# Designing a minibinder for the core-binding domain of XerC

The core-binding domain of the tyrosine recombinase XerC poses a problem of mixed chemistry. At this site, its helices display leucines, valines, alanines and aromatic rings among positively charged arginines. Nonpolar groups tend to hide from water, while charges are costly to bury, and a binder has to cope with both at once.

Target sequence: TQFDGDIDSFVSYLKSNRGLSANTLKAYRADLTACLHLFELRGVTDLNEITLDDLRSWMAVESRDHARSSMARKTVAVRGFFAWAY

The starting design is a 75-residue minibinder that meets the target with an opening loop and two helices.

Starting sequence: PPPFFSRFLREFLKEMFVSAIRMLIESIIEKLEELERTEDPEERERILEEIIEAIKMFKELIIEELYFMAREERQ

A model of the two together, with the target as the first chain:
Amino acid sequence: TQFDGDIDSFVSYLKSNRGLSANTLKAYRADLTACLHLFELRGVTDLNEITLDDLRSWMAVESRDHARSSMARKTVAVRGFFAWAY
Amino acid sequence: PPPFFSRFLREFLKEMFVSAIRMLIESIIEKLEELERTEDPEERERILEEIIEAIKMFKELIIEELYFMAREERQ
């Protein structure tokens, strides 16, 4: 995806600065890739184009299809990414 | 990012924080209840490991919030 570089930078940041395990970082990368790919399918080409409605829609869709613990991890990963990119 | 977008995003990050906290706490409670009704030692160990993982995720969420708050204060 066009955001792979941003995801790579964030994952590297977490590895270097937070010491998250390789398994956790792999899960985060997958979560972020899926999330941003969804936005790309809607025509997003820049992170600044992502709206509050996009993020709320993502949370609503994901919470329907995933166990509570998986959704929590996905939410932490996505939140961390946007907080870092801010 | 534009001031409007960055303000909007900041507010949503707070919403995500609350949502993640709620989901993590609820997951831990569910696993503690499962542990109460589980006798098999191997299954009890698995459930404990899942609880520890949820607590580690809770810790990471708190640390991220603290870094974010510290960054905003410098600006």
């Amino acid at each position: 995806t066009q955001f792979d570089g941003d995801i790579d930078s964030f994952v590297s940041y977490l590895k270097s600065n937070r010491g998250l395990s390789a398994n956790t970082l792999k899960a985060y990368r997958a979560d972020l890739t899926a999330c941003l790919h969804l936005f790309e399918l809607r025509g997003v080409t820049d992170l600044n184009e992502i709206t509050l409605d996009d993020l709320r829609s993502w949370m609503a869709v994901e919470s329907r299809d995933h166990a509570r613990s998986s959704m929590a991890r996905k939410t932490v990963a996505v939140r961390g990414f946007f907080a870092w990119a801010y | 990012p534009p001031p409007f977008f960055s303000r909007f995003l900041r507010e949503f990050l707070k919403e995500m924080f609350v949502s993640a906290i709620r989901m993590l706490i609820e997951s831990i409670i569910e696993k503690l209840e499962e542990l109460e009704r589980t006798e098999d030692p191997e299954e009890r160990e698995r459930i404990l490991e899942e609880i520890i993982e949820a607590i580690k995720m809770f810790k990471e969420l708190i640390i991220e919030e603290l870094y974010f708050m510290a960054r905003e204060e410098r600006q």

All structures and outcomes here are computed, with each change's effect inferred from a predicted complex and never measured. Each variant is built on the running best, initially the starting design, and compared with it. Substitutions carry forward only when a variant improves on it. Residues belong to the binder unless marked as the target's.

1. What do P2D, F17Y and E65R do to binding? Result: They greatly impair predicted binding. E65, in the second helix, forms a salt bridge with target R79, and arginine replaces that attraction with a like charge nearby. Y17 still rests against the same target arginine, while D2 loses the loop proline's contact with target N48. Repulsion is a likely cause, though E65R is not tested alone.

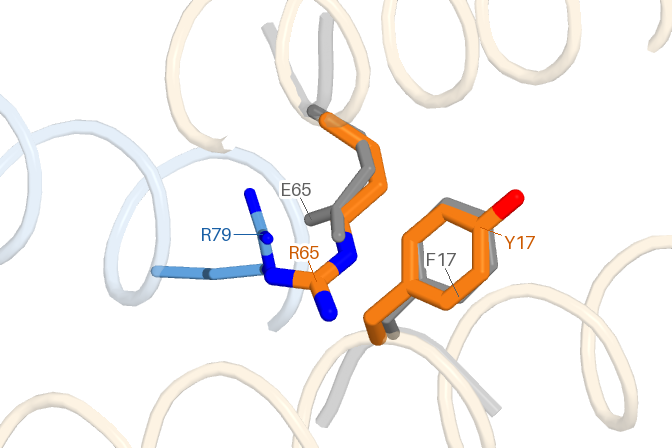
F17Y and E65R beside target R79, with old side chains in gray, new ones in orange and target residues in blue. Here and below, any dashes link polar atoms that lie close in one sampled model; the text goes by what most predictions agree on, which may be fewer bonds.

2. In what direction, if any, would E15F, E26Q and E72H move binding? Result: Predicted binding stays about where it is. F15 trades a salt bridge with target R56 for contact with target M59. Q26 still touches target R68 without pairing charges, and H72 meets target Y86 as R71 stops packing there. The new packing may offset the lost salt bridges.

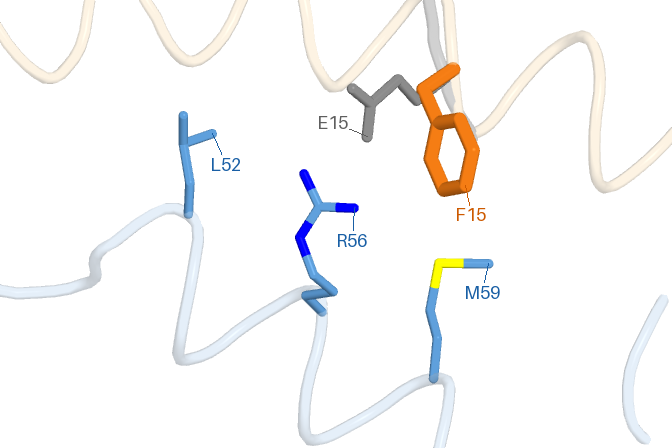
E15F with target L52, R56 and M59.

3. Is F68R expected to increase affinity for the target? Result: No, a decrease is expected. F68 lies against target A83 and Y86 near the end of the second helix. Arginine gives up that packing and brings a positive charge close to target R79, while R71 loses its hold on target Y86. This spot appears to suit an aromatic ring better than a cation.

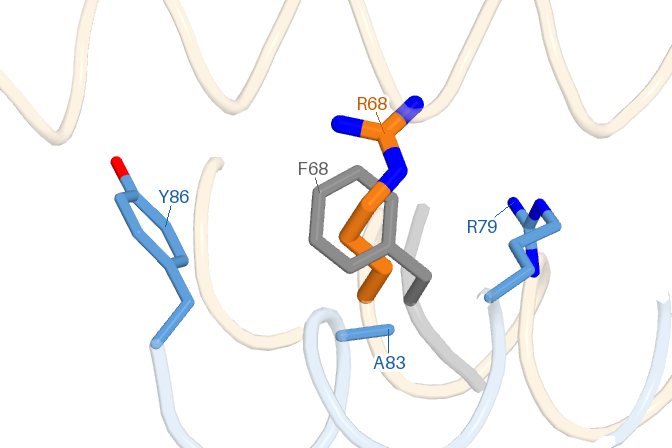
F68R with target R79, A83 and Y86.

4. How do L13M, E60N and L61Y affect binding? Result: They weaken it in the prediction. Neutral N60 stays against target L20 but loses the salt bridge to target R18. M13 keeps its backbone hydrogen bond to target R79 but leaves target A83, and Y61 covers target V76 and R79 as leucine does. Lost charge pairing and looser packing could both contribute.

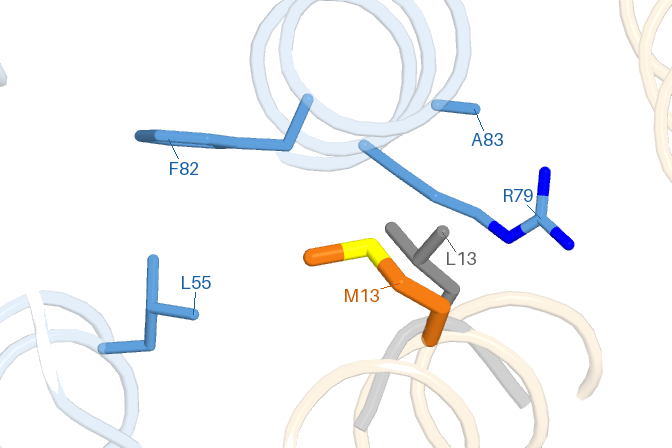
L13M among target L55, R79, F82 and A83.

5. Which way, if at all, would M16E shift binding? Result: Sharply downward, as modelled. M16 reaches from the first helix to target M59, T75, V78 and R79. Glutamate only grazes target M59 and T75, and A20 also loses contact with target T75. The likely reason is that this largely nonpolar patch offers a carboxylate too little in return for shedding its water, even with an arginine nearby.

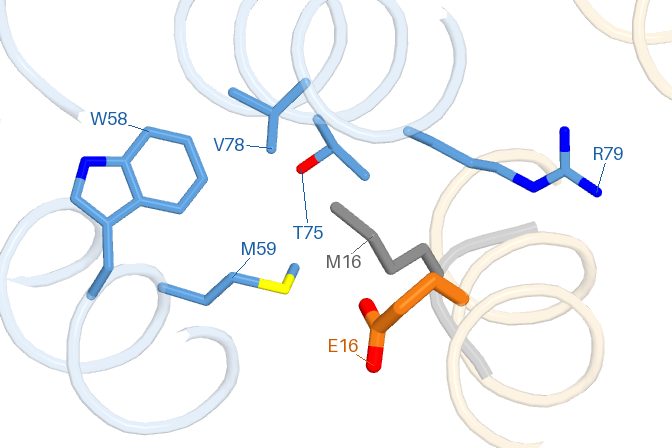
M16E with target M59, T75, V78 and R79.

6. Is E64W expected to raise affinity? Result: No, little change is expected. E64 forms a salt bridge with target R79, whereas tryptophan spreads across target F10, Y13, L14, R18, G80 and W84. Y67 also gains contact with target A83 and W84. The contacts do not explain why so much extra packing brings no benefit.

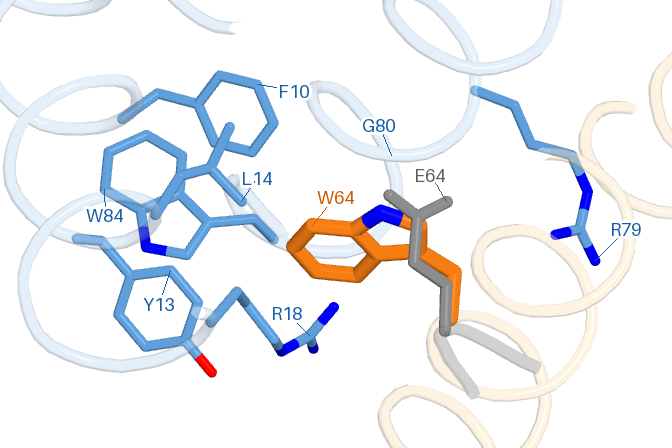
E64W among target F10, Y13, L14, R18, R79, G80 and W84.

7. What do F5L, E53D, I63E and Y67P do to binding? Result: They severely impair computed binding. L5 shifts from target N48 to Y86, D53 hydrogen-bonds to target S21 and T24, and E63 pairs with target R18. However, P67 loses tyrosine's contact with that arginine, F68 leaves target Y86, and R71 loses its hydrogen bonds to the target backbone. Proline lacks the amide hydrogen a helix needs, so it plausibly disturbs this end of the second helix.

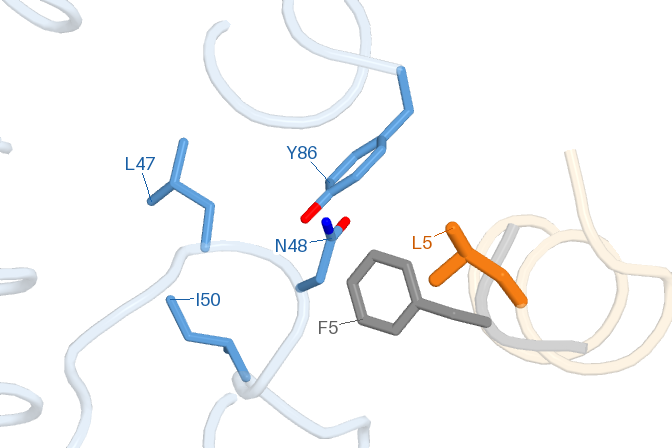
F5L near target L47, N48, I50 and Y86.

8. In what direction, if any, would M23W move binding? Result: Upward in the prediction, making this variant the running best. Tryptophan sits against target R68, M71, A72 and T75, the same neighbors methionine has, so its broad, rigid ring probably fills the space more fully. Elsewhere, F5 gains contact with target Y86, and E64 loses its salt bridge to target R79.

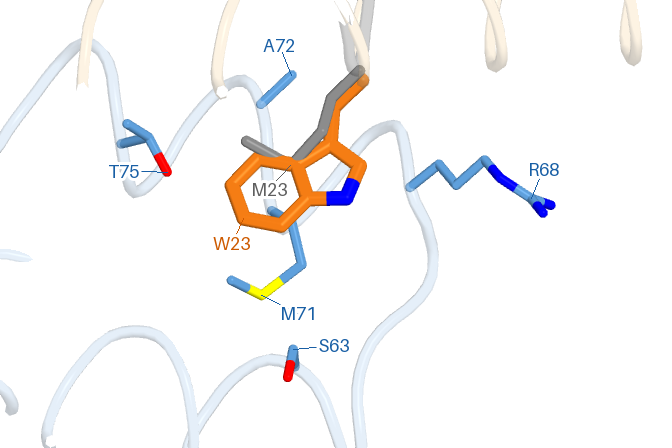
M23W with target S63, R68, M71, A72 and T75.

9. Are F4M, F12L and I63E expected to increase affinity? Result: No, it is expected to fall. M4 only brushes target N48, where phenylalanine packs, and E63 loses isoleucine's contact with target R18 without forming a salt bridge. L12 still meets target L52 and L55. Y67, F68 and R71 also lose contacts, so the cause could lie in several places.

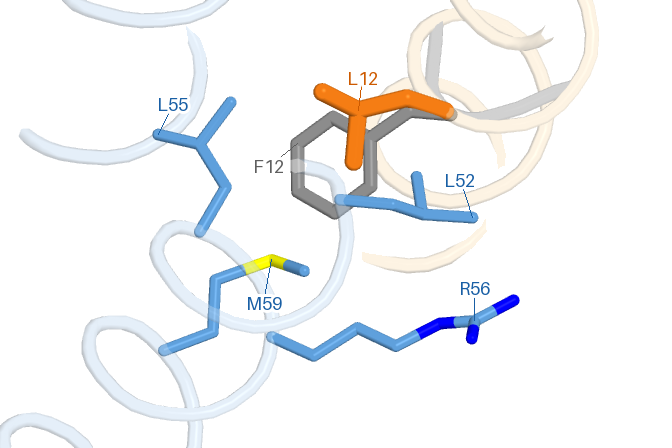
F12L with target L52, L55, R56 and M59.

10. What does F12L alone do to binding? Result: It leaves predicted binding essentially unchanged, so F12 stays. Leucine preserves the nonpolar contact with target L52 and L55, suggesting that a ring is optional here. The previous variant's decline therefore probably comes from F4M, I63E or the combination.

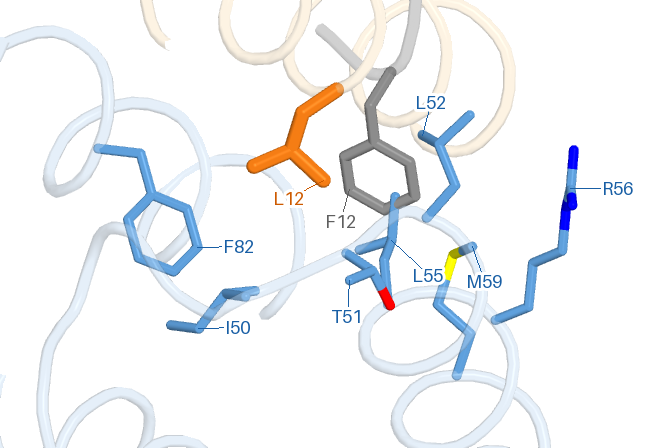
F12L among target I50, L52, L55 and F82.

11. Which way, if at all, would L24I, E64S and Y67E shift binding? Result: Upward, as computed, and all three join the running best. Where Y67 simply leans on target R18, E67 forms a salt bridge with it and a hydrogen bond to target Y13. I24 has a lighter touch on target A72 than leucine, and position 64 makes only glancing contact before and after. The new polar pairing is the likeliest source of the gain, though it is not isolated.

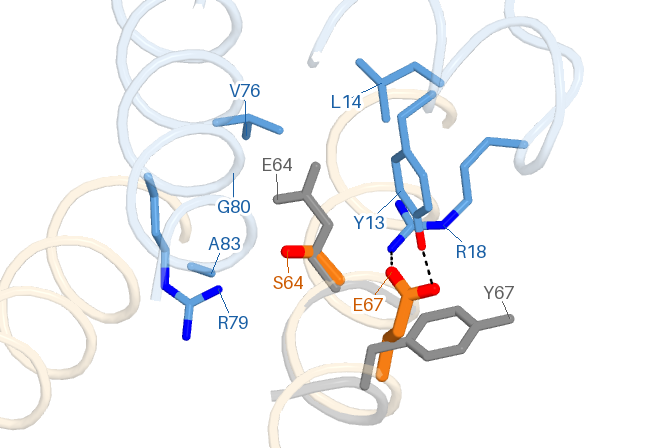
E64S and Y67E with target Y13, R18, R79, G80 and A83.

12. Are R10W, F12A, E15P and F17W expected to raise affinity? Result: No, a large decrease is expected. A12 reaches target L52 but loses target L55 and F82. P15 removes the salt bridge to target R56 and may distort the first helix. W10 merely skims target R79, and W17 keeps the existing contact there. The shrunken side chain and the proline are the main suspects.

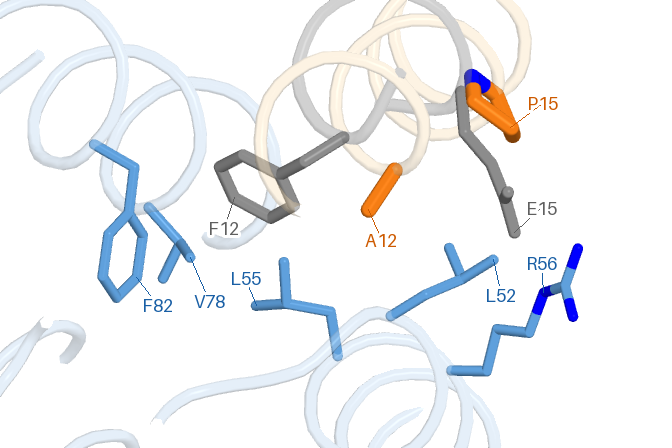
F12A and E15P with target L52, L55, R56 and F82.

13. How do L9I, M16L and M57Y affect binding? Result: They enhance modelled binding and are carried forward. L16 keeps target V78 and R79 while exchanging target T75 for L55, a more hydrophobic partner that may suit it well. I9 retains target Y86, and Y57 keeps target R73 but loses target Y28 and V76. The contacts do not single out which substitution helps.

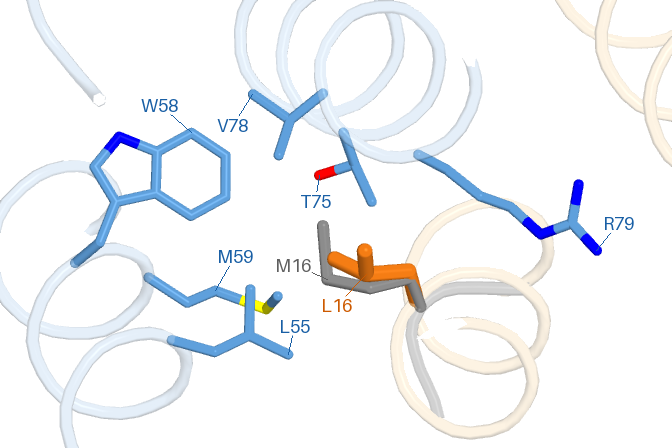
M16L among target L55, T75, V78 and R79.

14. In what direction, if any, would L16D, E67Y and R71F move binding? Result: Far downward in the prediction. The variant cannot be placed reliably on the target, so its contacts are unknown. It puts a charge where L16 meets target L55 and V78, removes the glutamate paired with target R18, and discards the side chain that hydrogen-bonds to the backbone of target A83 and Y86. The acid at position 16 echoes M16E, but all three could contribute.

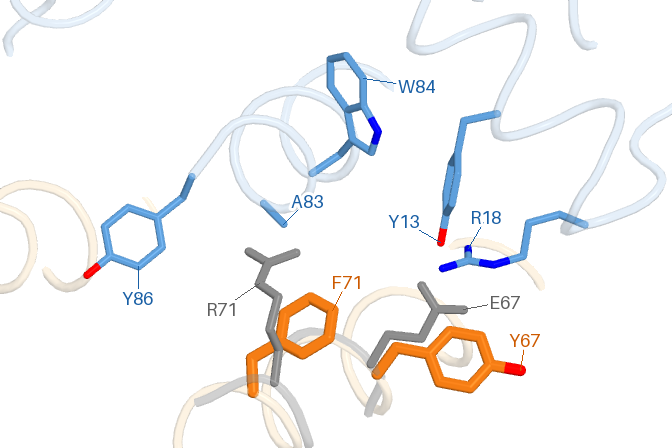
R71F and E67Y, overlaid on the running best's pose, with target Y13, R18, A83 and Y86.

15. Are P2G, E15S, L16M and R71G expected to increase affinity? Result: No, a decrease is expected. S15 gives up the salt bridge to target R56, and G71 has no side chain to reach the backbone of target A83 and Y86. M16 keeps leucine's partners, and position 2 has no lasting contact either way. The lost polar links, perhaps with glycine loosening the helix, offer a reasonable explanation.

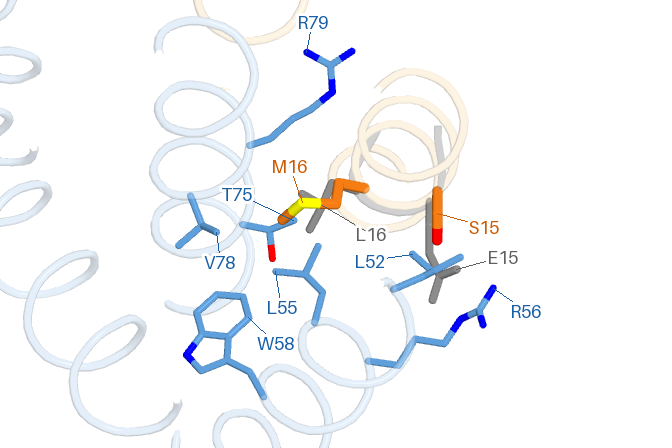
L16M and E15S with target L52, L55, R56, V78 and R79.

16. What do F4S, E60W and F68I do to binding? Result: They impair predicted binding. W60 adds contact with target L20 and Y28 but sacrifices the salt bridge to target R18. S4 hardly reaches target N48, and I68 keeps target A83 while losing Y86. As with E60N and F68R, removing the acid at 60 or the ring at 68 accompanies a decline, though their shares cannot be separated here.

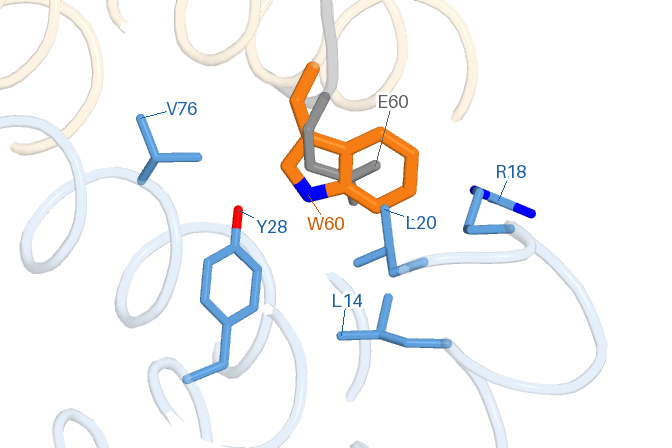
E60W with target R18, L20, Y28 and V76.

17. Which way, if at all, would F4I, F12D and R71I shift binding? Result: Downward, as modelled. D12 loses target I50 and sets a charge against nonpolar target L52, probably a poor match. I71 cannot supply arginine's hydrogen bonds to the target backbone, and I4 moves from target N48 to L47 and A85. L13 also loses its hold on target R79, suggesting a wider disturbance.

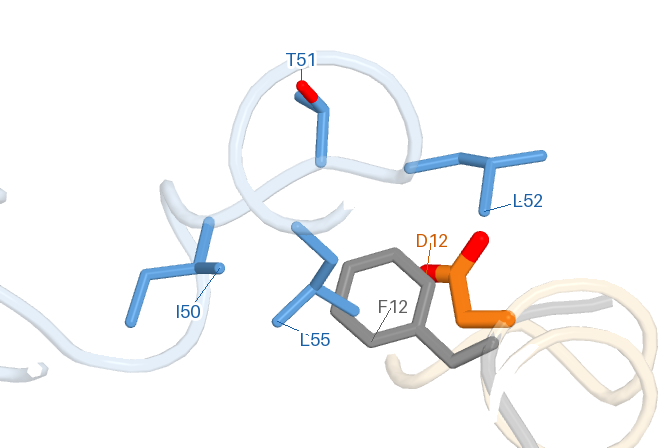
F12D beside target I50, T51, L52 and L55.

18. Are I24V, E30D and Y57F expected to raise affinity? Result: No, it is expected to drop. V24 settles against target A72, D30 preserves the salt bridge to target R68, and F57 keeps target R73 while adding Y28. These conservative substitutions shorten side chains or remove a hydroxyl, and nothing in the contacts accounts for the decline.

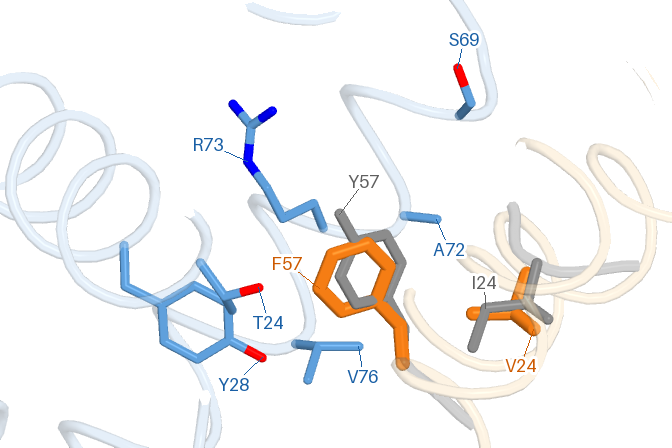
Y57F and I24V with target Y28, A72, R73 and V76.

19. How do F5R, F12M, S19A and F68W affect binding? Result: They enhance computed binding, and the variant becomes the running best. R5 and neighboring S6 gain backbone hydrogen bonds to target N48. Flexible M12 keeps target L52 and trades target I50 for L55 and F82. W68 holds target A83 and Y86 with a larger ring, while position 19 remains peripheral. A better-anchored loop and closer nonpolar packing may share the credit.

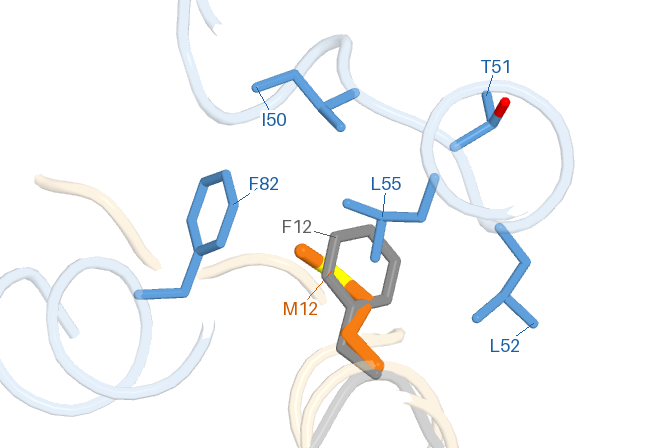
F12M among target I50, L52, L55 and F82.

Variant 19 is the best design overall, with a confidently modelled interface and far better predicted binding than the start. It carries F5R, L9I, F12M, M16L, S19A, M23W, L24I, M57Y, E64S, Y67E and F68W.

Final sequence: PPPFRSRFIREMLKELFVAAIRWIIESIIEKLEELERTEDPEERERILEEIIEAIKYFKELIISELEWMAREERQ

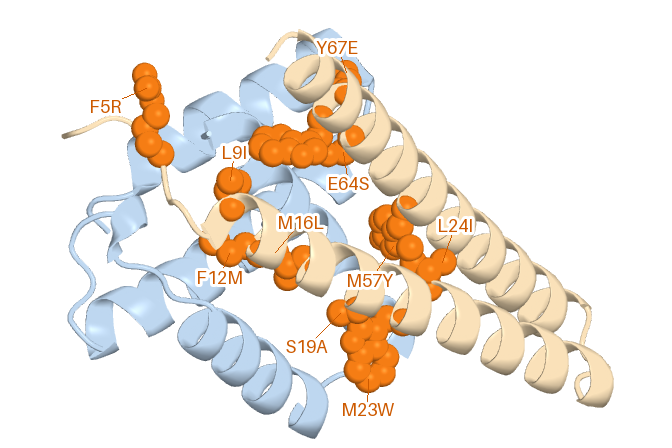
The whole final complex, with the target in pale blue, the binder in pale orange and side chains that differ from the start as orange spheres.

What does this target want from a binder? The predictions favor a nonpolar face on the first helix, with I9, M12, L13 and L16 covering the patch around target L52, L55, V78 and F82. Position 12 accommodates phenylalanine, leucine or methionine, and position 16 methionine or leucine. Aromatic rings suit the flanks: tryptophan at 23, the only substitution to improve the prediction when made alone, lies against target M71 and A72, while phenylalanine or tryptophan at 68 covers target A83 and Y86.

Around that core, the predictions favor acids facing the arginines: E60 and E67 for target R18, E65 for target R79, E15 for target R56, and E26 and E30 for target R68, although E15 and E26 can be replaced together at little apparent cost. Hydrogen bonds complete the rim, from R71 to the target backbone and from the opening loop's backbone to target N48.

The predictions argue against acids at 12 or 16, positive charges near target R79, prolines within the helices and the loss of R71, though of these only M16E and F68R are tested alone. They also suggest that extra bulk is no benefit in itself, and that a side chain earns its place by matching the chemistry it faces.